Designing an antibody against a DUF4912 domain protein

A tryptophan flanked by arginines sits in a loop of the target, a DUF4912 domain-containing protein from Bacteroidota. The binder is an antibody Fv. The structures and effects described here are computed predictions and may not reflect real binding.

Target sequence: MGSTGTVIEPVKVKPAIDLDTLVALNPALANDSYVYVHCNFRNRWRGMLIRIWSTTYLIDQATGAKSRLVHAENITLAPVWTMVPDKRDYSFLLIFEALPQSCKVFELLEDIPQAGGFHVGAILRNPSDVYHVDLT

Starting binder: VH: QVQLKESGPGLVAPSQSLSITCTVSGFSLTSHTVNWVRQPPGKGLEWLGMIDRRGSTSYNSALKSRLSISKDNSKSQVFLKMNSLHTDDTARYYCARLDQYIIEYWGQGTTLTVSS VL: DIQMTQSPASLSASVGETVTITCRASGNIDVFLAWYQQKQGKSPQLLVYYADNLFDGVPSRFSGSGSGTQYSLKINSLQPEDFGSYYCQHSYDTPYTFGGGTKLEIK

Predicted complex (target, then binder):
Amino acid sequence: MGSTGTVIEPVKVKPAIDLDTLVALNPALANDSYVYVHCNFRNRWRGMLIRIWSTTYLIDQATGAKSRLVHAENITLAPVWTMVPDKRDYSFLLIFEALPQSCKVFELLEDIPQAGGFHVGAILRNPSDVYHVDLT
Amino acid sequence: QVQLKESGPGLVAPSQSLSITCTVSGFSLTSHTVNWVRQPPGKGLEWLGMIDRRGSTSYNSALKSRLSISKDNSKSQVFLKMNSLHTDDTARYYCARLDQYIIEYWGQGTTLTVSS
Amino acid sequence: DIQMTQSPASLSASVGETVTITCRASGNIDVFLAWYQQKQGKSPQLLVYYADNLFDGVPSRFSGSGSGTQYSLKINSLQPEDFGSYYCQHSYDTPYTFGGGTKLEIK
């Protein structure tokens, strides 16, 4: 599902998600080195279907290093589809392995065998590693 | 207002090359994919190819060896190039915007005639 | 590549009749199928998207259905302005192929 996203103002703190819930979903999330990307999918259509492929990465623009997707909240992994409410935005969360310490600018790329994977370019590294992006 | 407008040479001799420009307004080429579609006189629609927001292209398999699609984001232009023209390439050529797997906006099309 | 087989190629019907046009995909396209209407000398216009969603402004006498490989467009109570050509197209994976079209003529 293809879209160009933009970075909404960075948030300085980790998401207000219950820690016990995060650990239950993925025990590796207790490690605060993860990168959190809150996605707002902008939807103008009825019957819209989205999903996320496990081949979704953060990519350090300087080195090409890939940080792997470790968890997806409120969105299904391919091949299963998530139905988006008709003509309404839809929020989901992607959690990735740490970015390299030297990373200053990175991108989000969903690498899929079809056209139109999600992509957000030129995301500036912030101190919290919590990001909000719009996807279209 | 989202708009797409094709412009091309109108008449071209066989064996030569076609270049058609799609000029877009009301959206950025970095946010949407543009498709090319043609229609020979009295016949159906044939998908030719596309260029996505990142500049990646896909082509009609039967025409791939003769087609090239490129764009200039700063000029809001998408280019269709086709080599080794034959009379069978006579058609109306459209560019169209793809949004989340749906083509909603079409240009008016431009006619190409391939004739000596 | 996924091919779309559209039938019939041409169709004549009277005002007030109900007609159905079908498209079959050579492989699964989930629900990524659109229907277009094209009037003589004009660009195609979207009627139905994601198999069964009516585009804004399209009369409710049009309806789409189907999933997987089998899809239909139905026009209830045919009106004089409905004559023209109709095309299906999938957008599951490139190439985004069209059906061969259906020319609808009003008797």
């Amino acid at each position: 599902m293809g879209s160009t996203g933009t970075v909404i103002e960075p948030v300085k703190v980790k998401p207000a998600i219950d820690l016990d819930t995060l650990v239950a979903l993925n025990p590796a999330l207790a490690n605060d080195s993860y990168v959190y990307v809150h996605c707002n999918f902008r939807n103008r259509w009825r019957g819209m279907l989205i999903r996320i492929w496990s081949t979704t990465y953060l990519i350090d623009q300087a080195t090409g290093a890939k940080s792997r997707l470790v968890h997806a909240e409120n969105i299904t992994l391919a091949p299963v589809w998530t139905m988006v409410p008709d003509k309404r935005d839809y929020s989901f969360l992607l959690i990735f392995e740490a970015l390299p310490q030297s990373c200053k600018v990175f991108e989000l790329l969903e690498d899929i065998p079809q056209a139109g994977g999600f992509h957000v370019g030129a995301i500036l590294r912030n101190p919290s590693d919590v990001y909000h992006v719009d996807l279209t | 207002q989202v708009q797409l407008k094709e412009s091309g040479p109108g008449l071209v001799a066989p064996s030569q090359s076609l270049s058609i420009t799609c000029t877009v307004s009301g959206f950025s080429l970095t946010s949407h994919t543009v498709n090319w579609v043609r229609q020979p006189p009295g016949k159906g629609l044939e998908w030719l190819g596309m260029i996505d927001r990142r500049g990646s292209t896909s082509y009609n398999s039967a025409l791939k060896s003769r087609l090239s699609i490129s764009k200039d984001n700063s000029k809001s232009q998408v280019f269709l190039k086709m080599n080794s023209l034959h009379t069978d390439d006579t058609a109306r050529y459209y560019c169209a915007r793809l949004d989340q797997y749906i083509i909603e906006y079409w240009g008016q099309g431009t006619t190409l005639t391939v004739s000596s | 590549d996924i091919q779309m087989t559209q039938s019939p190629a041409s169709l004549s019907a009277s005002v007030g009749e109900t007609v159905t046009i079908t498209c079959r995909a050579s492989g699964n396209i989930d629900v990524f199928l659109a229907w277009y209407q094209q009037k003589q000398g004009k660009s195609p216009q979207l009627l139905v998207y994601y198999a069964d969603n009516l585009f804004d402004g399209v009369p409710s006498r049009f309806s789409g259905s189907g999933s997987g490989t089998q899809y239909s467009l139905k026009i209830n109570s045919l009106q004089p302005e409905d004559f023209g050509s109709y095309y299906c197209q999938h957008s599951y994976d490139t190439p985004y192929t069209f059906g061969g079209g259906t020319k609808l003529e009003i008797k």

Numbering is sequential along each chain. Binder residues are marked VH or VL, and unmarked residues, such as that tryptophan, Trp45, are the target's. Each candidate is made from the reference, the best design so far, and compared with it.

VL Val31, in CDR-L1, only grazes Leu49. Is arginine in its place a gain, a loss or a wash? A predicted wash. The arginine finds no steady partner, and the binder shifts, trading some contacts for others.

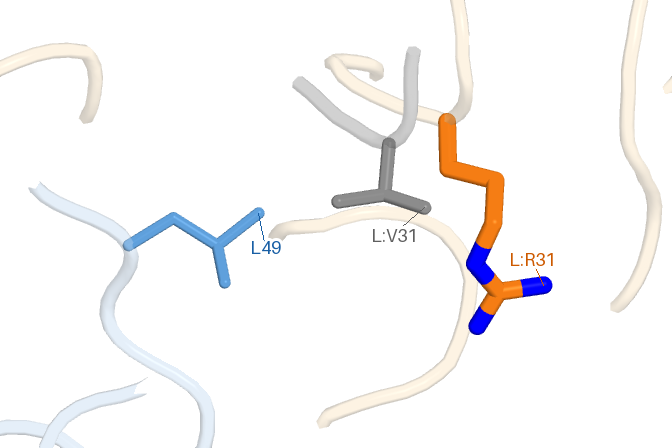
Arginine in place of VL Val31 near Leu49, with the old side chain gray, the new one orange and target residues blue. Dashes in these pictures mark polar contacts in a single prediction; the text goes by what most predictions agree on, which may be fewer bonds.

In CDR-H3, VH Ile102 rests against Trp45, while in CDR-L3 the backbone of VL Tyr92 hydrogen-bonds to Gln114. Do phenylalanine in place of VH Ile102 and asparagine in place of VL Tyr92 improve binding? No, a regression is predicted. The backbone bond survives, but the phenylalanine loses hold of Trp45. The binder shifts, and VH Asp99 and VH Gln100 lose their hydrogen bonds to that tryptophan, which may explain the decline.

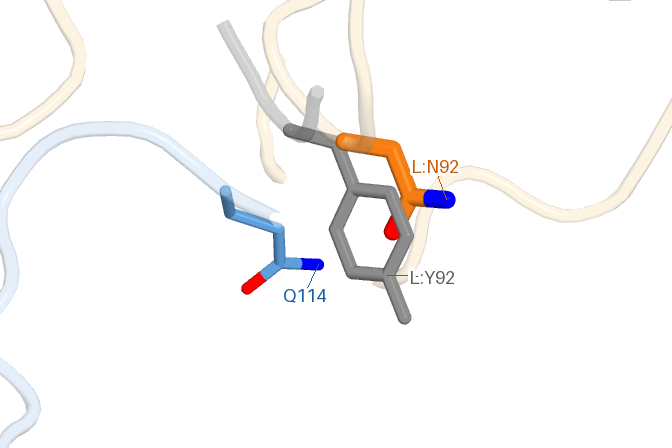
Asparagine in place of VL Tyr92, with Gln114.

VH Tyr101 lies against Met1 and bonds to its backbone, and VL Asp30 hydrogen-bonds to Trp81. Are arginine in place of VH Tyr101 and histidine in place of VL Asp30 worth it? Probably, yes: a gain is predicted, and this becomes the reference. Both new residues merely brush the target. The benefit may lie in CDR-H2, where VH Asp52 now meets Ala115 and bonds to the Gly116 backbone, and VH Arg53 bonds to the Thr136 backbone.

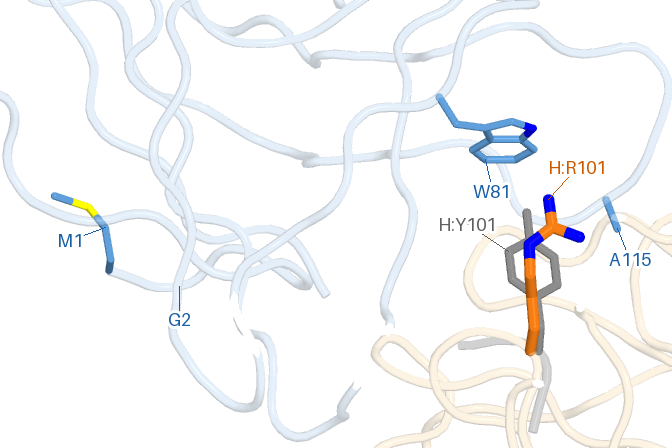
Arginine in place of VH Tyr101, with Met1, Gly2, Trp81 and Ala115.

VH Ser56, in CDR-H2, sits against Ala115. Does valine in its place make a weaker or stronger partner? Neither, by prediction. Valine keeps the contact, while the backbone of VL Thr94 loses a bond to Gln114.

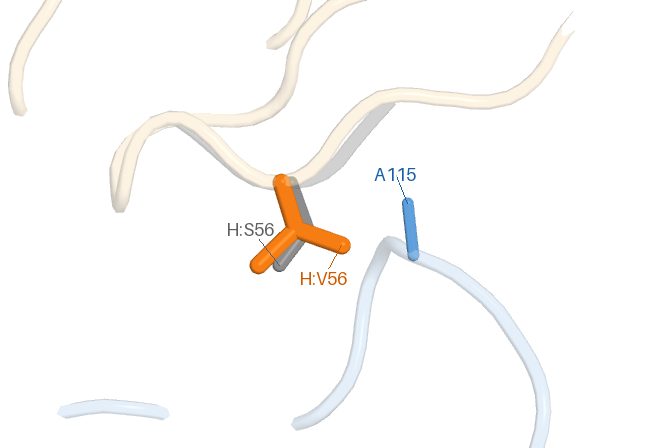
Valine in place of VH Ser56, with Ala115.

VH Ile102 touches Trp45, VL Tyr50 in CDR-L2 covers Gly47 and Met48, and VL Thr94 hydrogen-bonds to Gln114. Do leucine in place of VH Ile102, glycine in place of VL Tyr50 and arginine in place of VL Thr94 damage binding? They do; predicted binding suffers badly. Leucine still reaches Trp45, but glycine offers no cover, and arginine leans on Gln114 and Ala115 without bonding. VH Asp99 also loses Trp45 and its salt bridge to Arg44, so several causes are plausible.

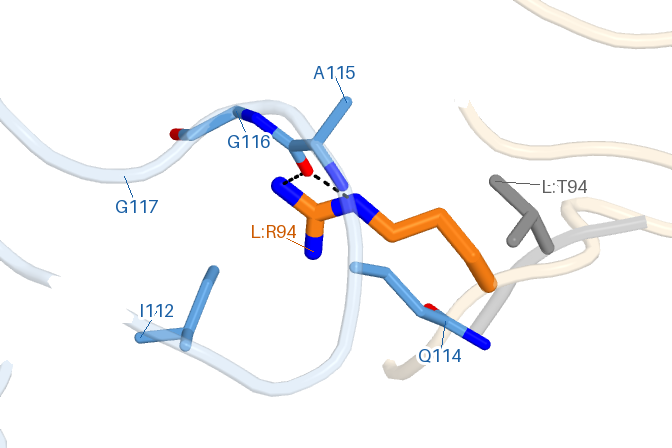
Arginine in place of VL Thr94, with Gln114, Ala115 and Gly116.

In the reference, VH Asp99 pairs with Arg44 and hydrogen-bonds to Trp45, while VH Arg101 and VL His30 skim Trp81. Are asparagine in place of VH Asp99, tyrosine in place of VH Arg101 and aspartate in place of VL His30 a gain, a loss or a wash? A large predicted loss. Neutral asparagine stays against Trp45 but gives up both the salt bridge and the hydrogen bond. The missing charge probably matters, though the other substitutions also undo the earlier gain.

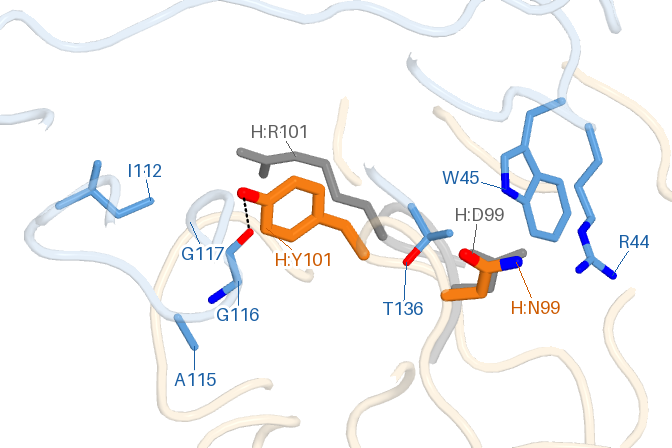
Asparagine in place of VH Asp99 and tyrosine in place of VH Arg101, with Arg44, Trp45 and Gly116.

VH Asp52 contacts Ala115 and Gly116, VH Ile102 meets Trp45, and VL Tyr50 lies over Gly47 and Met48. Do alanine in place of VH Asp52, phenylalanine in place of VH Ile102 and alanine in place of VL Tyr50 bring an improvement? No, the prediction is a steep regression. Phenylalanine reaches Trp45 this time, but VH Ala52 has no steady contact and VL Ala50 hardly reaches the loop. Losing the broad tyrosine ring is again a suspect.

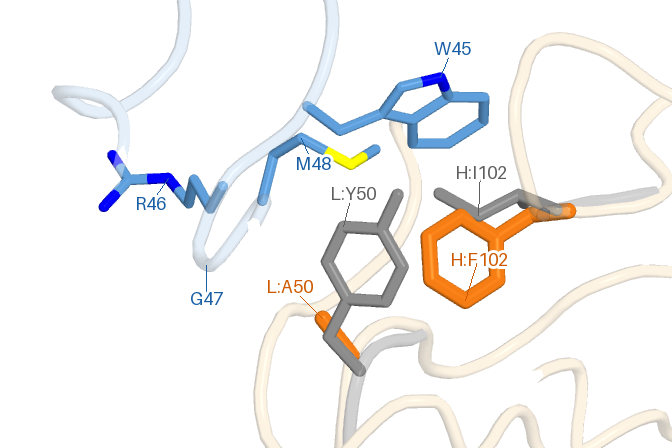
Alanine in place of VL Tyr50 and phenylalanine in place of VH Ile102, with Trp45, Arg46, Gly47 and Met48.

VL Phe32 touches Leu49 and Trp81, and VL Asn53 touches Arg46. The framework residue VL Tyr49 spans Trp45 and Arg46, bonding to the latter's backbone. Is it worth trying leucine in place of VL Phe32, isoleucine in place of VL Tyr49 and histidine in place of VL Asn53? Probably not; binding is predicted to fall sharply. Leucine keeps the old contacts and histidine adds a bond to the Gly47 backbone. Isoleucine, shorter and without a hydroxyl, loses Arg46 and seems the likeliest cause.

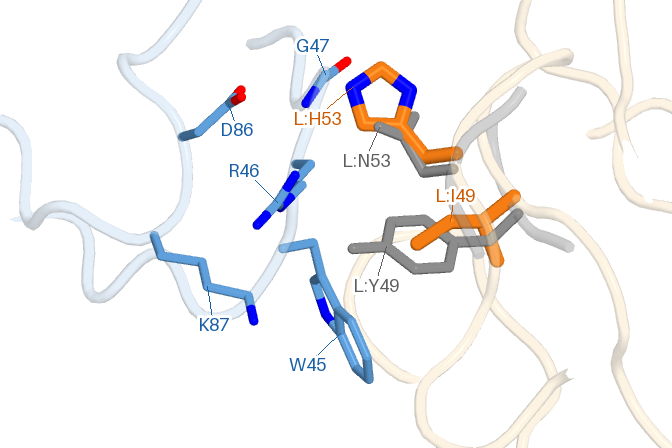
Histidine in place of VL Asn53 and isoleucine in place of VL Tyr49, with Trp45, Arg46 and Gly47.

Is the binder weaker or stronger with isoleucine in place of VH Ser56, against Ala115? Apparently neither, in the model. The larger side chain makes the same contact, suggesting there is room to spare.

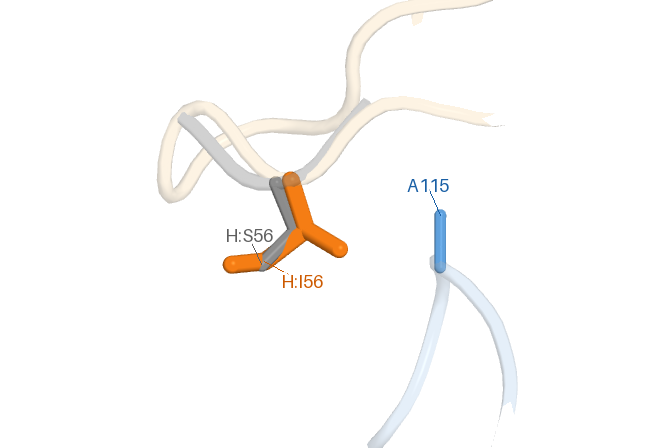
Isoleucine in place of VH Ser56, with Ala115.

VL Tyr49 holds Trp45 and Arg46, and VL Asp56 forms a salt bridge with Lys87. Do arginine in place of VL Tyr49 and leucine in place of VL Asp56 harm binding? They do, severely, according to the prediction. No reliable bound arrangement emerges, so contacts cannot be read. Adding positive charge and removing negative charge plausibly suits this basic patch poorly.

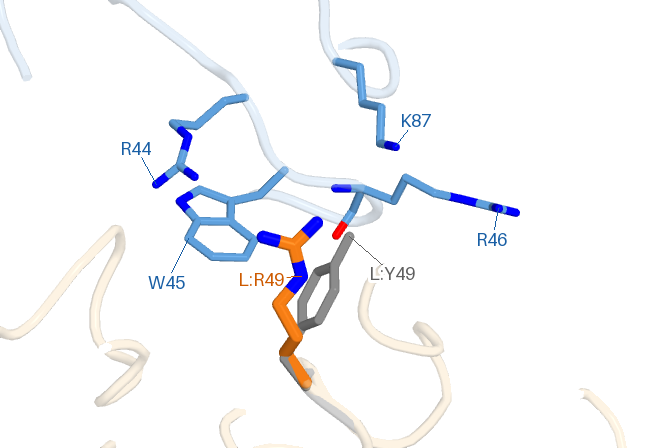
Arginine in place of VL Tyr49, laid onto the reference's pose, with Arg44, Trp45, Arg46 and Lys87.

VH Arg53 hydrogen-bonds to Thr136, VH Ser56 touches Ala115, and VL Tyr49 bonds to the Arg46 backbone. Are threonine in place of VH Arg53, leucine in place of VH Ser56 and phenylalanine in place of VL Tyr49 a gain, a loss or a wash? A predicted loss. Leucine keeps Ala115, but the short threonine misses Thr136. Phenylalanine retains Trp45 and loses Arg46, hinting that the tyrosine hydroxyl matters.

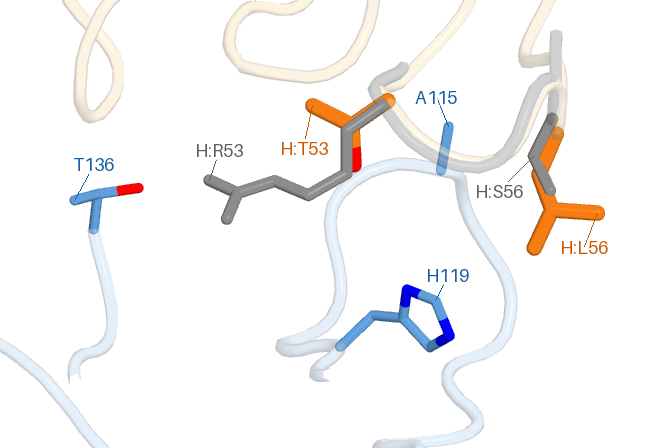
Threonine in place of VH Arg53 and leucine in place of VH Ser56, with Ala115, His119 and Thr136.

Does glycine in place of VH Asp52, which touches Ala115 and bonds to the Gly116 backbone, improve binding? No; predicted binding is neither better nor worse. Those contacts vanish, while VH Arg101 gains a bond to Gln114 and VL Thr94 loses one. The aspartate seems dispensable, so its removal probably does not account for the steep decline of the earlier alanine candidate.

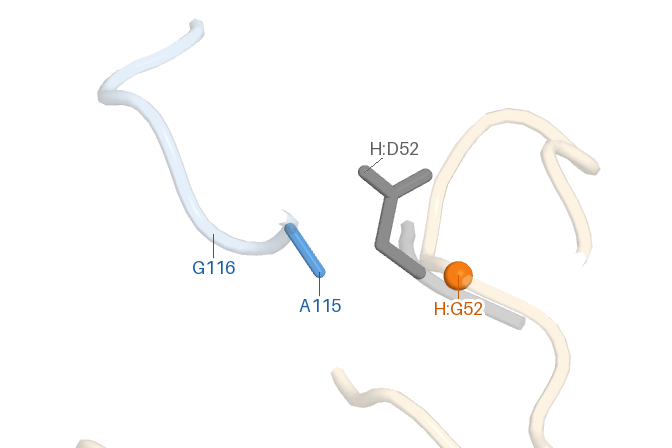
Glycine in place of VH Asp52, with Ala115 and Gly116.

VH Arg53 bonds to Thr136, VH Asp99 to Arg44 and Trp45, and VL Thr94 to Gln114. Are lysine in place of VH Arg53, glutamate in place of VH Asp99 and glutamine in place of VL Thr94 worthwhile? Probably, yes. A gain is predicted, and this candidate becomes the reference. Lysine still reaches the Thr136 backbone, and glutamate preserves the salt bridge and hydrogen bond. Glutamine lies along Gln114 and Ala115 and adds a bond to the Ala115 backbone. Extra reach with the charges conserved may be the reason, though no substitution is tested alone.

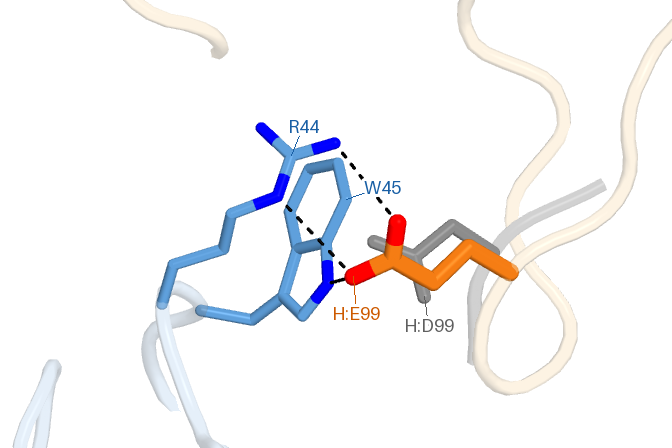
Glutamate in place of VH Asp99, with Arg44 and Trp45.

In this reference, VH Ser56 only grazes Ala115. Does valine in its place make a weaker or stronger partner? Stronger, the model suggests, and it becomes the reference. Valine settles against Ala115, although VH Lys53 loses its bond to the Thr136 backbone. The same substitution made no difference before, perhaps because serine then already made the contact.

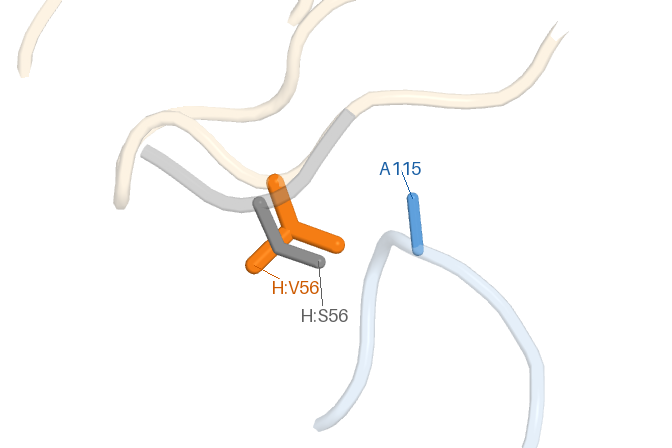
Valine in place of VH Ser56, with Ala115.

VH Thr33, VH Leu98 and VH Ile103 have no steady contact with the target. Do glycine in place of VH Thr33, glutamate in place of VH Leu98 and methionine in place of VH Ile103 damage binding? They don't; predicted binding is stable, and the reference stays. None of the new residues engages the target. VH Glu99 loses its hydrogen bond to Trp45 and VL Asp56 its salt bridge, and the contacts do not explain why this costs so little.

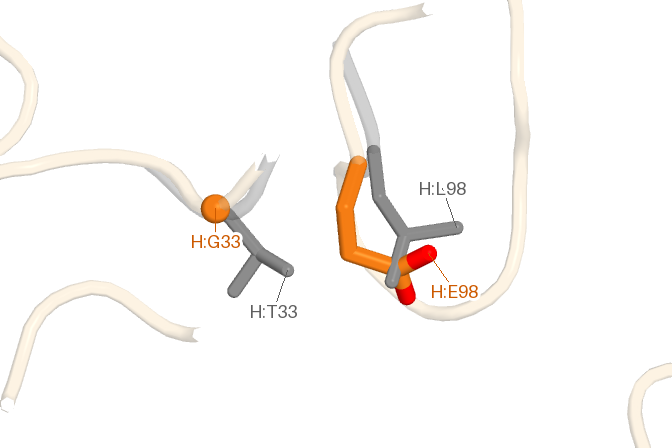
Glycine in place of VH Thr33 and glutamate in place of VH Leu98, with no target residue close enough to draw.

The best design carries VH Lys53, VH Val56, VH Glu99, VH Arg101, VL His30 and VL Gln94. Its interface is modelled with confidence, and it is predicted to bind far better than the start.

Final binder: VH: QVQLKESGPGLVAPSQSLSITCTVSGFSLTSHTVNWVRQPPGKGLEWLGMIDKRGVTSYNSALKSRLSISKDNSKSQVFLKMNSLHTDDTARYYCARLEQRIIEYWGQGTTLTVSS VL: DIQMTQSPASLSASVGETVTITCRASGNIHVFLAWYQQKQGKSPQLLVYYADNLFDGVPSRFSGSGSGTQYSLKINSLQPEDFGSYYCQHSYDQPYTFGGGTKLEIK

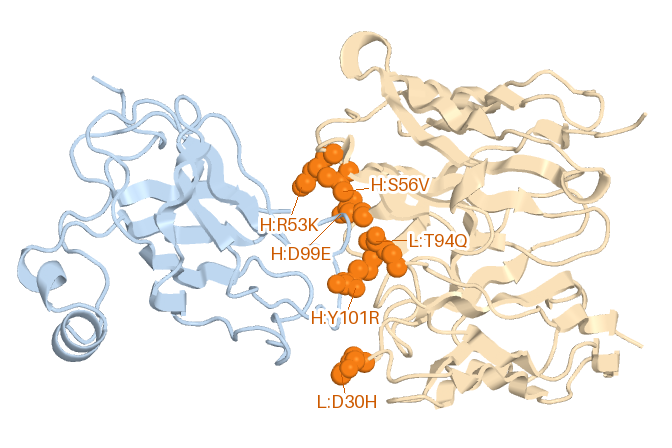
The final complex, with the target pale blue, the binder pale orange and side chains that differ from the start as orange spheres.

What does this target want? The predictions favor a binder that surrounds Trp45, using VH Gln100, VH Ile102, VL Tyr49 and VL Phe55, and meets Arg44 with acids at VH 99 and VH 104. They favor tyrosine at VL 49, to bond to the Arg46 backbone, and a broad ring at VL 50, over Gly47 and Met48. Around Gln114 and Ala115, they lean toward glutamine at VL 94 and, in that setting, valine at VH 56, with a long basic side chain at VH 53 reaching Thr136. They argue against neutralizing VH 99, shrinking VL 50, replacing VL Tyr49 or adding positive charge beside Arg46 and Lys87, although each warning comes from substitutions made in combination.